The target is an inorganic diphosphatase from Bacillota: MTSKQSIQKTQLSKTKKHTLKVTIDRPIGYTDKFGNVYPLNYGFVEGVIGGDGEEQDVYVLSRKISEPIDTFQGDLIAVITRNDDVEDKWVVAAPNENFTIEEIREKVHFIEQYFDSEIKLI

The starting design is a 71-residue minibinder: QTISKEEVFEVFRQYPPKFAPVLIEEFDRFAGGLDRFTEEDLDRIARELAKEFDKRDVRRIIRRVLVRMAQ

Predicted starting complex, target first:
């Protein structure tokens, strides 16, 4: 009873998804006012309010999408916190794609290098 | 209640060197010659900054200015 129930509980928690629709307002190639060139698609989740009272910011990761896009649907895989701030960024990835913390760090380095931040996998 | 432009720039100078000078320049541009700002002025300028900067970053930055103004 216990081992089979334990496996079922683990499998149920693993299948719990945070699937999100992301609106992209900083596509690949976008240059912001600070001179950062975005090597990934970046945007927000409509209707999800972050700690700052604004819509939640999202980095989009995909091993297959290397071009600018307008929208994306995928799974929440990580949260990036900045240790000197309450502001979080979310990382949303294509379904069935896995990313390590180090891979995420490399992809978001273009901005996160200027802040003291930590990556937590979901 | 109001805050001077120099006090606003003191808040911005606490940001990393990559960001602070750009924030100062762009804030000053949207200030339109004002040297003191009400909360309404700051909200208007924040809306303009959000067209060029990450919206969450703008809100955080302006919140710190509002905290300073309340002191």
């Amino acid at each position: 009873m216990t081992s089979k129930q334990s496996i079922q509980k683990t499998q149920l928690s693993k299948t719990k998804k945070h699937t999100l629709k992301v609106t992209i307002d900083r596509p690949i190639g976008y240059t912001d006012k600070f001179g950062n060139v975005y090597p990934l698609n970046y945007g927000f989740v409509e209707g999800v309010i972050g700690g700052d009272g604004e819509e939640q910011d999202v980095y989009v990761l995909s091993r297959k999408i290397s071009e600018p896009i307008d929208t994306f649907q995928g799974d929440l895989i990580a949260v990036i916190t900045r240790n000197d701030d309450v502001e979080d960024k979310w990382v949303v990835a294509a379904p069935n794609e896995n990313f390590t913390i180090e891979e995420i760090r490399e992809k978001v380095h273009f901005i996160e290098q200027y802040f003291d931040s930590e990556i937590k996998l979901i | 209640q109001t805050i001077s432009k120099e006090e606003v720039f003191e808040v911005f100078r606490q940001y990393p060197p990559k960001f602070a000078p750009v924030l100062i320049e762009e804030f000053d541009r949207f200030a339109g010659g004002l040297d003191r700002f009400t909360e309404e002025d700051l909200d208007r300028i924040a809306r303009e900054l959000a067209k060029e900067f990450d919206k969450r970053d703008v809100r955080r930055i302006i919140r710190r200015v509002l905290v300073r103004m309340a002191q």

The site on the target is made largely of loops. It includes the aromatic residues F34, Y114 and F115, with K33 alongside, and a stretch that carries D25, R26 and Y30. It also holds an acidic group, D52, E54, E55, D57, D85 and E87. The structures and outcomes described here are computed from a model, and none has been measured. Each design is made from, and compared with, the best one so far, called the incumbent.

What happens with R64→F, in the binder's fourth helix?

The design ranks far worse. In the incumbent, R64 forms a salt bridge with target D85. Phenylalanine has no charge to offer a carboxylate, and the model can no longer place the binder reliably. This suggests that the charge pair helps anchor the helix, and R64 stays.

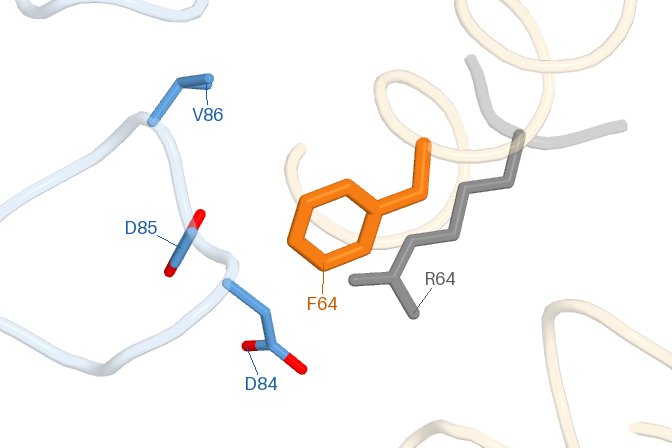
Binder mutation R64→F is shown near target D84, D85 and V86, with the old side chain gray, the new one orange and the target's residues blue. Here and below, any dashes link polar atoms that lie close in one sampled model; some don't hold up in repeat predictions, and the text doesn't count them.

How does R56→Y, near the start of the same helix, fare?

It underperforms badly in silico. Binder R56 lies against target E54 and D57 and makes a salt bridge with the latter. With tyrosine there, no dependable binding mode emerges. A neutral ring is probably a poor substitute for a flexible, positive side chain among these acids.

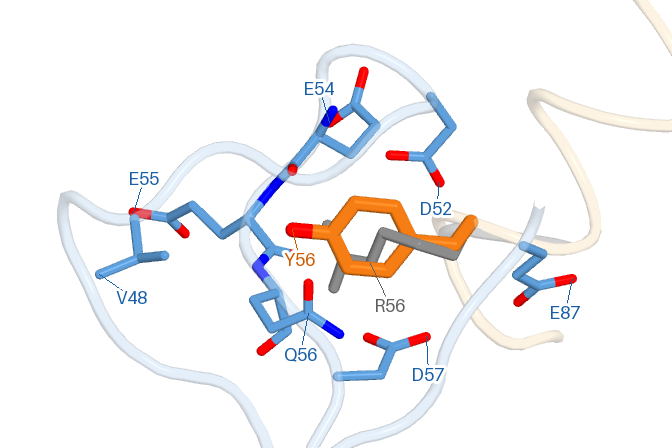
R56→Y is shown with the variant laid onto the earlier design's pose, among target residues including D52, E54, D57 and E87.

What comes of combining K18→P/F19→D/F30→L?

The combination comes out far behind in the prediction, and its placement on the target is uncertain. In the incumbent, loop residue K18 hydrogen-bonds to the backbone of target F34 and leans on Y114. Binder F19, in the second helix, nestles against target F34, Y114 and F115, while binder F30 has no lasting contact. Proline cannot supply lysine's hydrogen bond, and aspartate would bring a charge to an aromatic surface. Either could be costly, but the three effects cannot be separated.

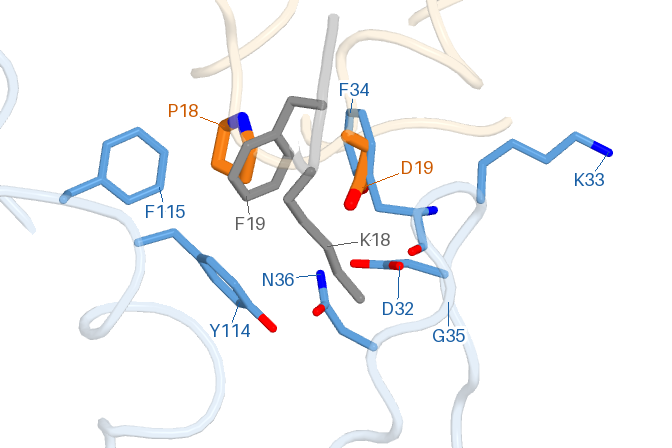
K18→P/F19→D is shown with the variant laid onto the earlier design's pose, near target residues including F34, Y114 and F115.

Where does F53→W, in the loop before the binder's fourth helix, rank?

It ranks far better and becomes the incumbent. Tryptophan rests on the same target residues as phenylalanine, K33 and F34, and its broader ring may cover them more fully. Elsewhere, binder R63 gains a salt bridge with target E54, while binder R60 comes near the like charge of target R26. A small shift in how the binder sits may therefore contribute too.

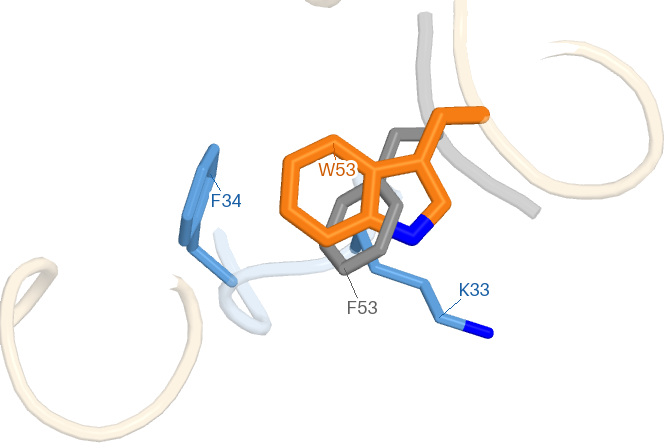
F53→W is shown beside target K33 and F34, with the old binder laid onto the new pose.

What does D54→H do at the neighboring loop position?

This design outperforms the incumbent in silico, so H54 is carried forward with W53. Binder D54 has mixed surroundings, pairing with target R26 but sitting close to the negative D25. Histidine fits against both and hydrogen-bonds to D25. Trading a repulsion for a hydrogen bond seems to be worth more than the lost salt bridge, even though binder R60 and R63 stop packing against target E87 and D52, respectively.

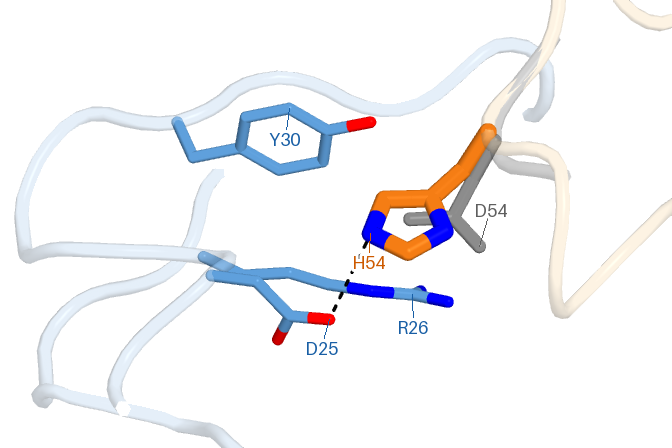
D54→H is shown with target D25, R26 and Y30.

How does V22→L/D43→R/H54→E compare?

It is far inferior by the score, and the model finds no convincing way to dock it. In the incumbent, V22 touches target F34, H54 engages target D25 and R26, and D43 makes no regular contact. Glutamate returns a negative charge to the neighborhood of D25, and leucine may crowd F34. Both are plausible causes, though no single mutation can be blamed.

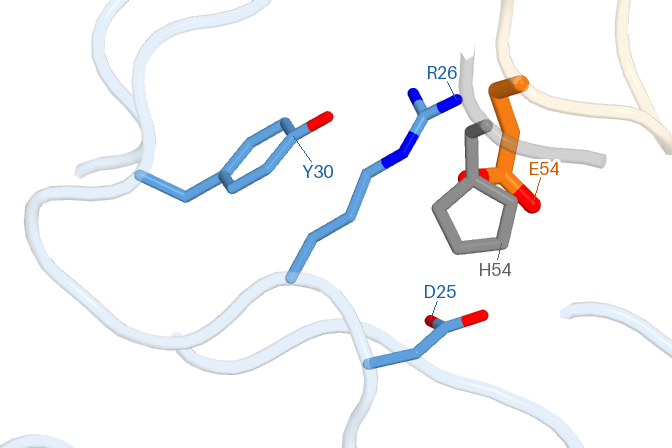
H54→E is shown with target D25, R26 and Y30.

What is the effect of D35→Q, in a binder loop?

The ranking is essentially unchanged, and the incumbent stays. Neither aspartate nor glutamine keeps in contact with the target, so the charge at this position appears to matter little.

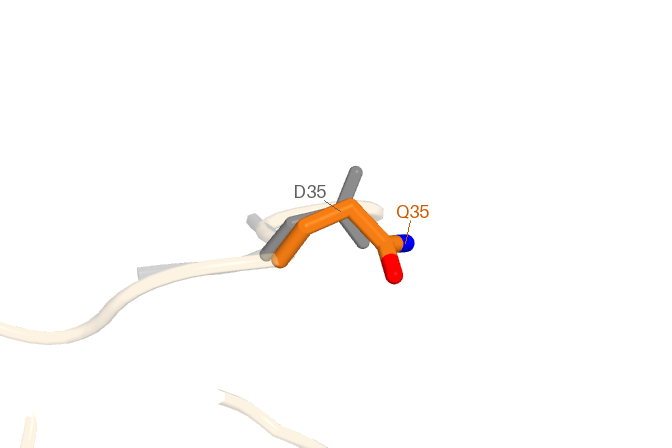
D35→Q is shown with no target residue close enough to be drawn.

How does the prediction respond to F19→V?

The design falls far behind. Binder F19 spans target F34, Y114 and F115, whereas valine reaches only F34. Binder K18 also exchanges its hydrogen bond to the F34 backbone for one to target N36, and binder R60 regains its packing against target E87. These new contacts evidently do not compensate. The aromatic patch seems to need a side chain large enough to bridge its rings.

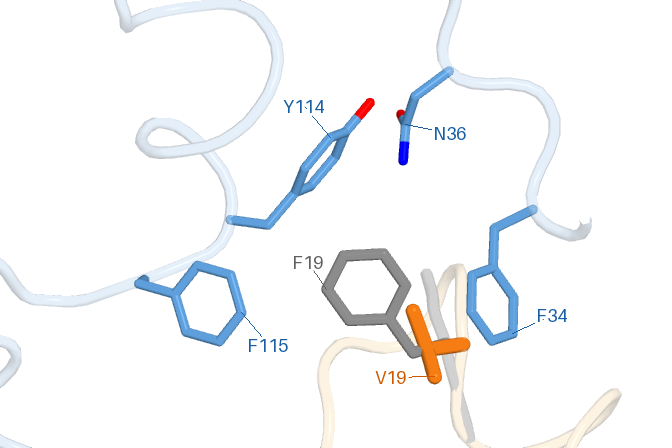
F19→V is shown with target F34, N36, Y114 and F115.

What about Y15→L, in the loop leading to the binder's second helix?

It ranks worse. Neither residue has a persistent contact with the target, so the contacts do not explain the result. Tyrosine may help shape the loop that carries binder P16 and K18, but that is conjecture.

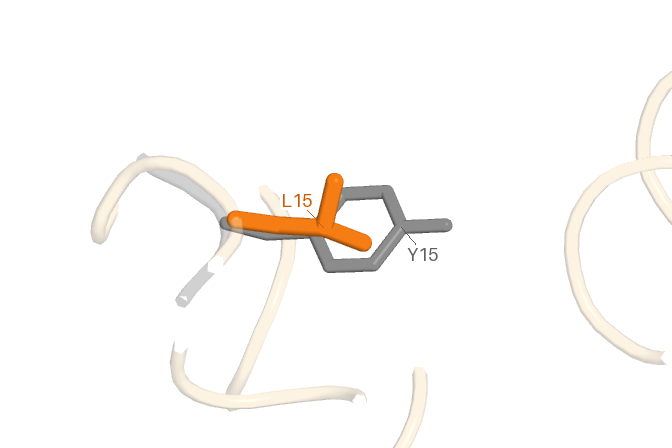
Y15→L is shown with no target residue near enough to appear.

Where does R63→Y, in the fourth helix, leave the design?

It underperforms in silico. Binder R63 hydrogen-bonds to the backbone of target D52, lies against G53 and forms a salt bridge with E54. Tyrosine keeps none of these and finds no stable partner of its own. Arginine's reach and charged tip probably suit a loop that offers both backbone oxygens and carboxylates.

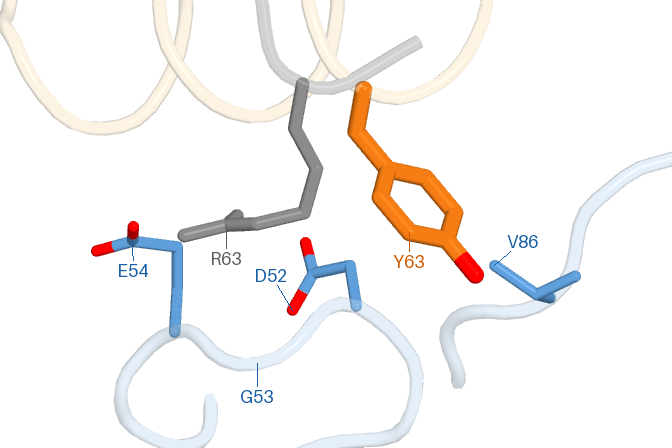
R63→Y is shown with target D52, G53, E54 and V86.

What follows from K18→W?

The result is far inferior by the score. Tryptophan still touches target Y114 but loses lysine's hydrogen bond to the F34 backbone. Its neighbors suffer as well: binder P16 leaves Y114, and binder F19 leaves both Y114 and F115. New contacts from binder E52 to target K33 and from binder H54 to target Y30 do not make up the difference. The bulky ring likely keeps this part of the binder from settling onto the aromatic patch.

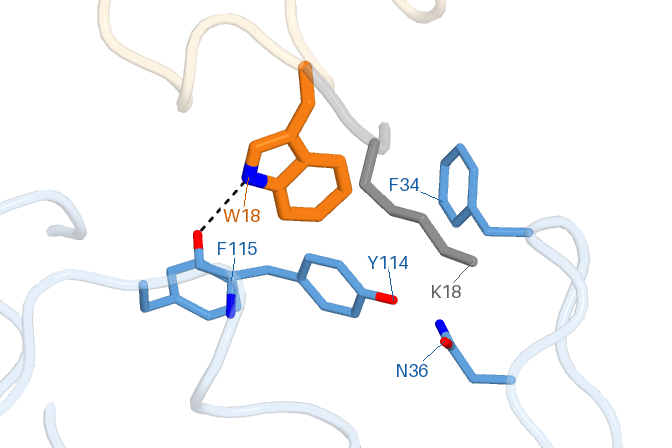
K18→W is shown with target F34, N36, Y114 and F115.

How does W53→F/K55→P/I61→Y turn out?

It comes out ahead in the prediction, and all three mutations pass into the new incumbent. Binder position 53 returns to phenylalanine and still rests on target K33 and F34. P55, like the lysine it replaces, has no lasting target contact, and Y61 only grazes F34, where isoleucine had no regular partner. Elsewhere, binder K18 now meets target F34, binder E26 lies against target K33, and binder E52 forms a salt bridge with that lysine.

Proline often suits the start of a helix, and tyrosine may adjust the packing behind the interface. Since tryptophan alone outperforms phenylalanine in the earlier comparison, the reversion is not an obvious source of the gain, but the credit belongs to the set.

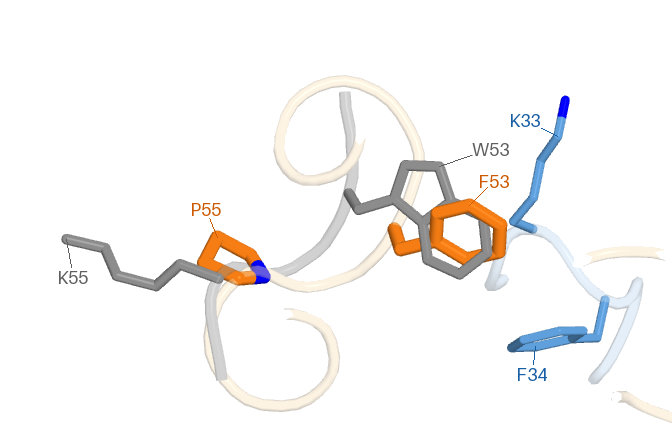
W53→F/K55→P is shown with target K33 and F34.

What happens when the binder takes R60→Y?

The design ranks worse. In this incumbent, R60 forms salt bridges with target D52, D57 and E87, touches E54 and hydrogen-bonds to the E55 backbone, although it also lies near the target's positive R26 and K89. Tyrosine sits against target D52 and E87 and hydrogen-bonds to D85, while binder R64 loses its salt bridge with D85. The ring may cost the design by intruding on R64's partner, so the lost charge at position 60 need not be the cause.

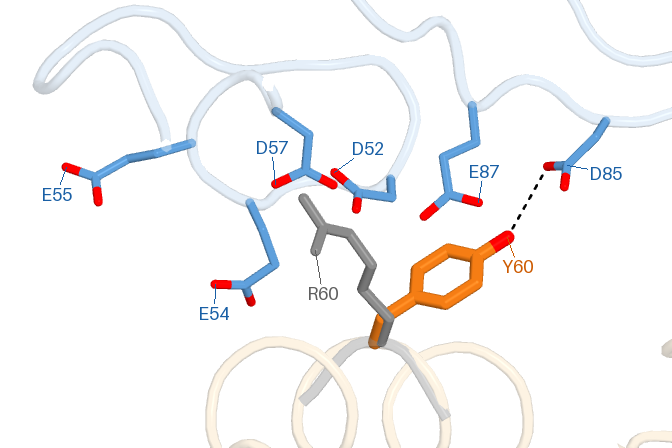
R60→Y is shown with target D52, E54, E55, D57, D85 and E87.

How does A50→L, in the binder's third helix, perform?

It is about level with the incumbent and is not kept. Neither side chain engages the target consistently. Binder H54 gains a hydrogen bond to target R26 and binder L23 loses touch with target F34, with no clear net effect.

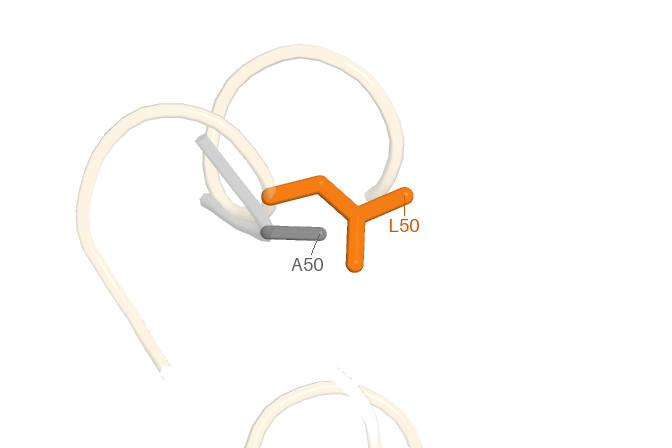
A50→L is shown with no target residue within drawing distance.

What is the outcome of R60→T?

The design ranks about the same, and R60 remains. Threonine touches and hydrogen-bonds to target D52, giving up the rest of arginine's network. Those salt bridges thus appear dispensable, perhaps because nearby positive target residues offset their benefit. Unlike tyrosine, the small threonine leaves binder R64 paired with target D85, which may explain why the two substitutions fare differently.

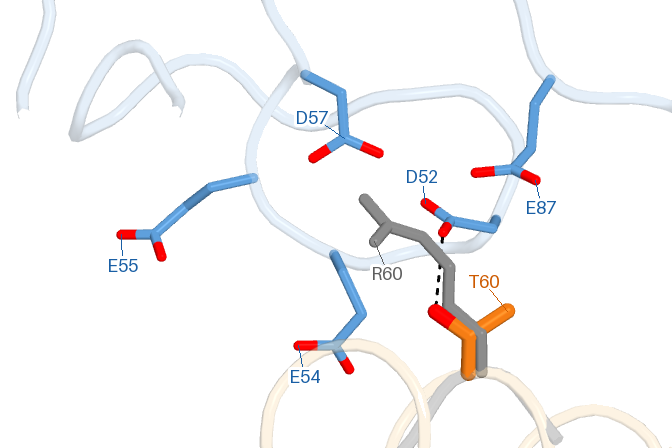
R60→T is shown with target D52, E54, E55, D57 and E87.

Where does L49→F/H54→D/L66→E stand?

It is inferior by the score. Binder positions 49 and 66 have no sustained target contact before or after. H54 hydrogen-bonds to target D25 and fits against D25, R26 and Y30, whereas aspartate pairs with R26 and faces the like charge of D25. Binder E26 and E52 also let go of target K33, binder R63 leaves target G53, and the binder's D57 approaches the target's D57, although binder Y61 settles more fully on target F34. A penalty for aspartate would agree with the D54→H result, but the other two mutations may share responsibility.

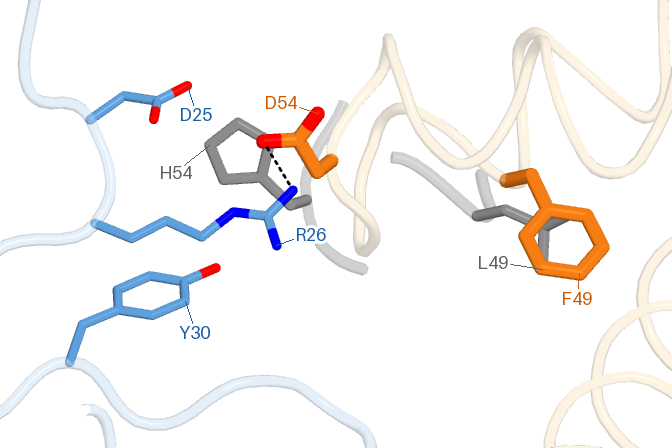
L49→F/H54→D is shown with target D25, R26 and Y30.

What does E52→L, in the third helix, do?

It roughly ties with the incumbent and is not adopted. Binder E52 forms a salt bridge with target K33, which leucine only brushes. Binder E26 takes up a salt bridge with the same lysine, plausibly making good the loss.

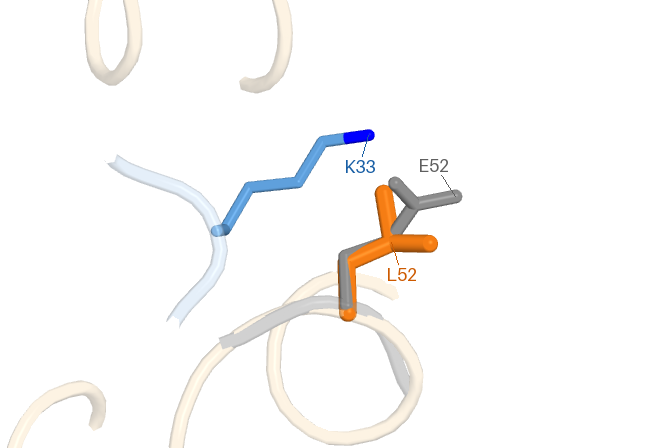
E52→L is shown with target K33.

The best design overall differs from the start by D54→H/K55→P/I61→Y. It ranks far better than the start and has a confidently predicted interface.

Its sequence is: QTISKEEVFEVFRQYPPKFAPVLIEEFDRFAGGLDRFTEEDLDRIARELAKEFHPRDVRRYIRRVLVRMAQ

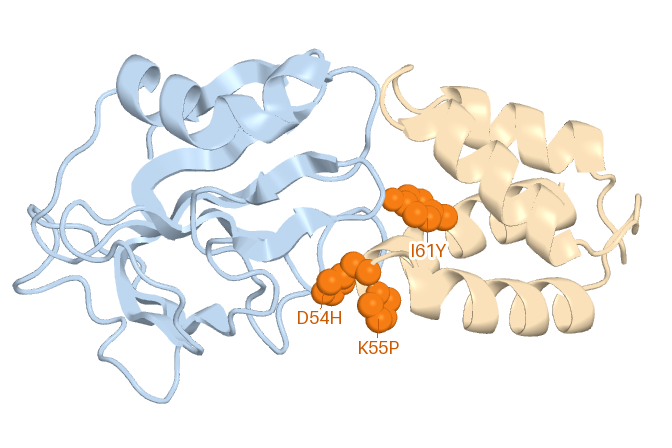
The whole final complex is shown with the target pale blue, the binder pale orange and the side chains that differ from the start as orange spheres.

Against this target, the predictions favor a binder that covers the aromatic patch and reaches the acidic group with arginines. Target F34, Y114 and F115 are best met by a large ring at binder position 19, beside a slender hydrogen-bond donor, K18, with support from binder P16, V22 and L23. An aromatic residue at binder position 53 covers target K33 and F34, and either of the binder's E52 and E26 can pair with K33. At binder position 54, histidine is favored over an acid next to target D25. Binder P55 and Y61 are supported only as a set with F53.

Along the binder's fourth helix, the predictions favor arginine at 56, 63 and 64, facing target D57, E54 and D85, respectively, while position 60 accepts either arginine or a small polar threonine. They argue against the aromatic replacements tried at these four positions, a small side chain at 19, a bulky ring at 18, and leucine in place of binder Y15, even though that residue makes no lasting contact with the target.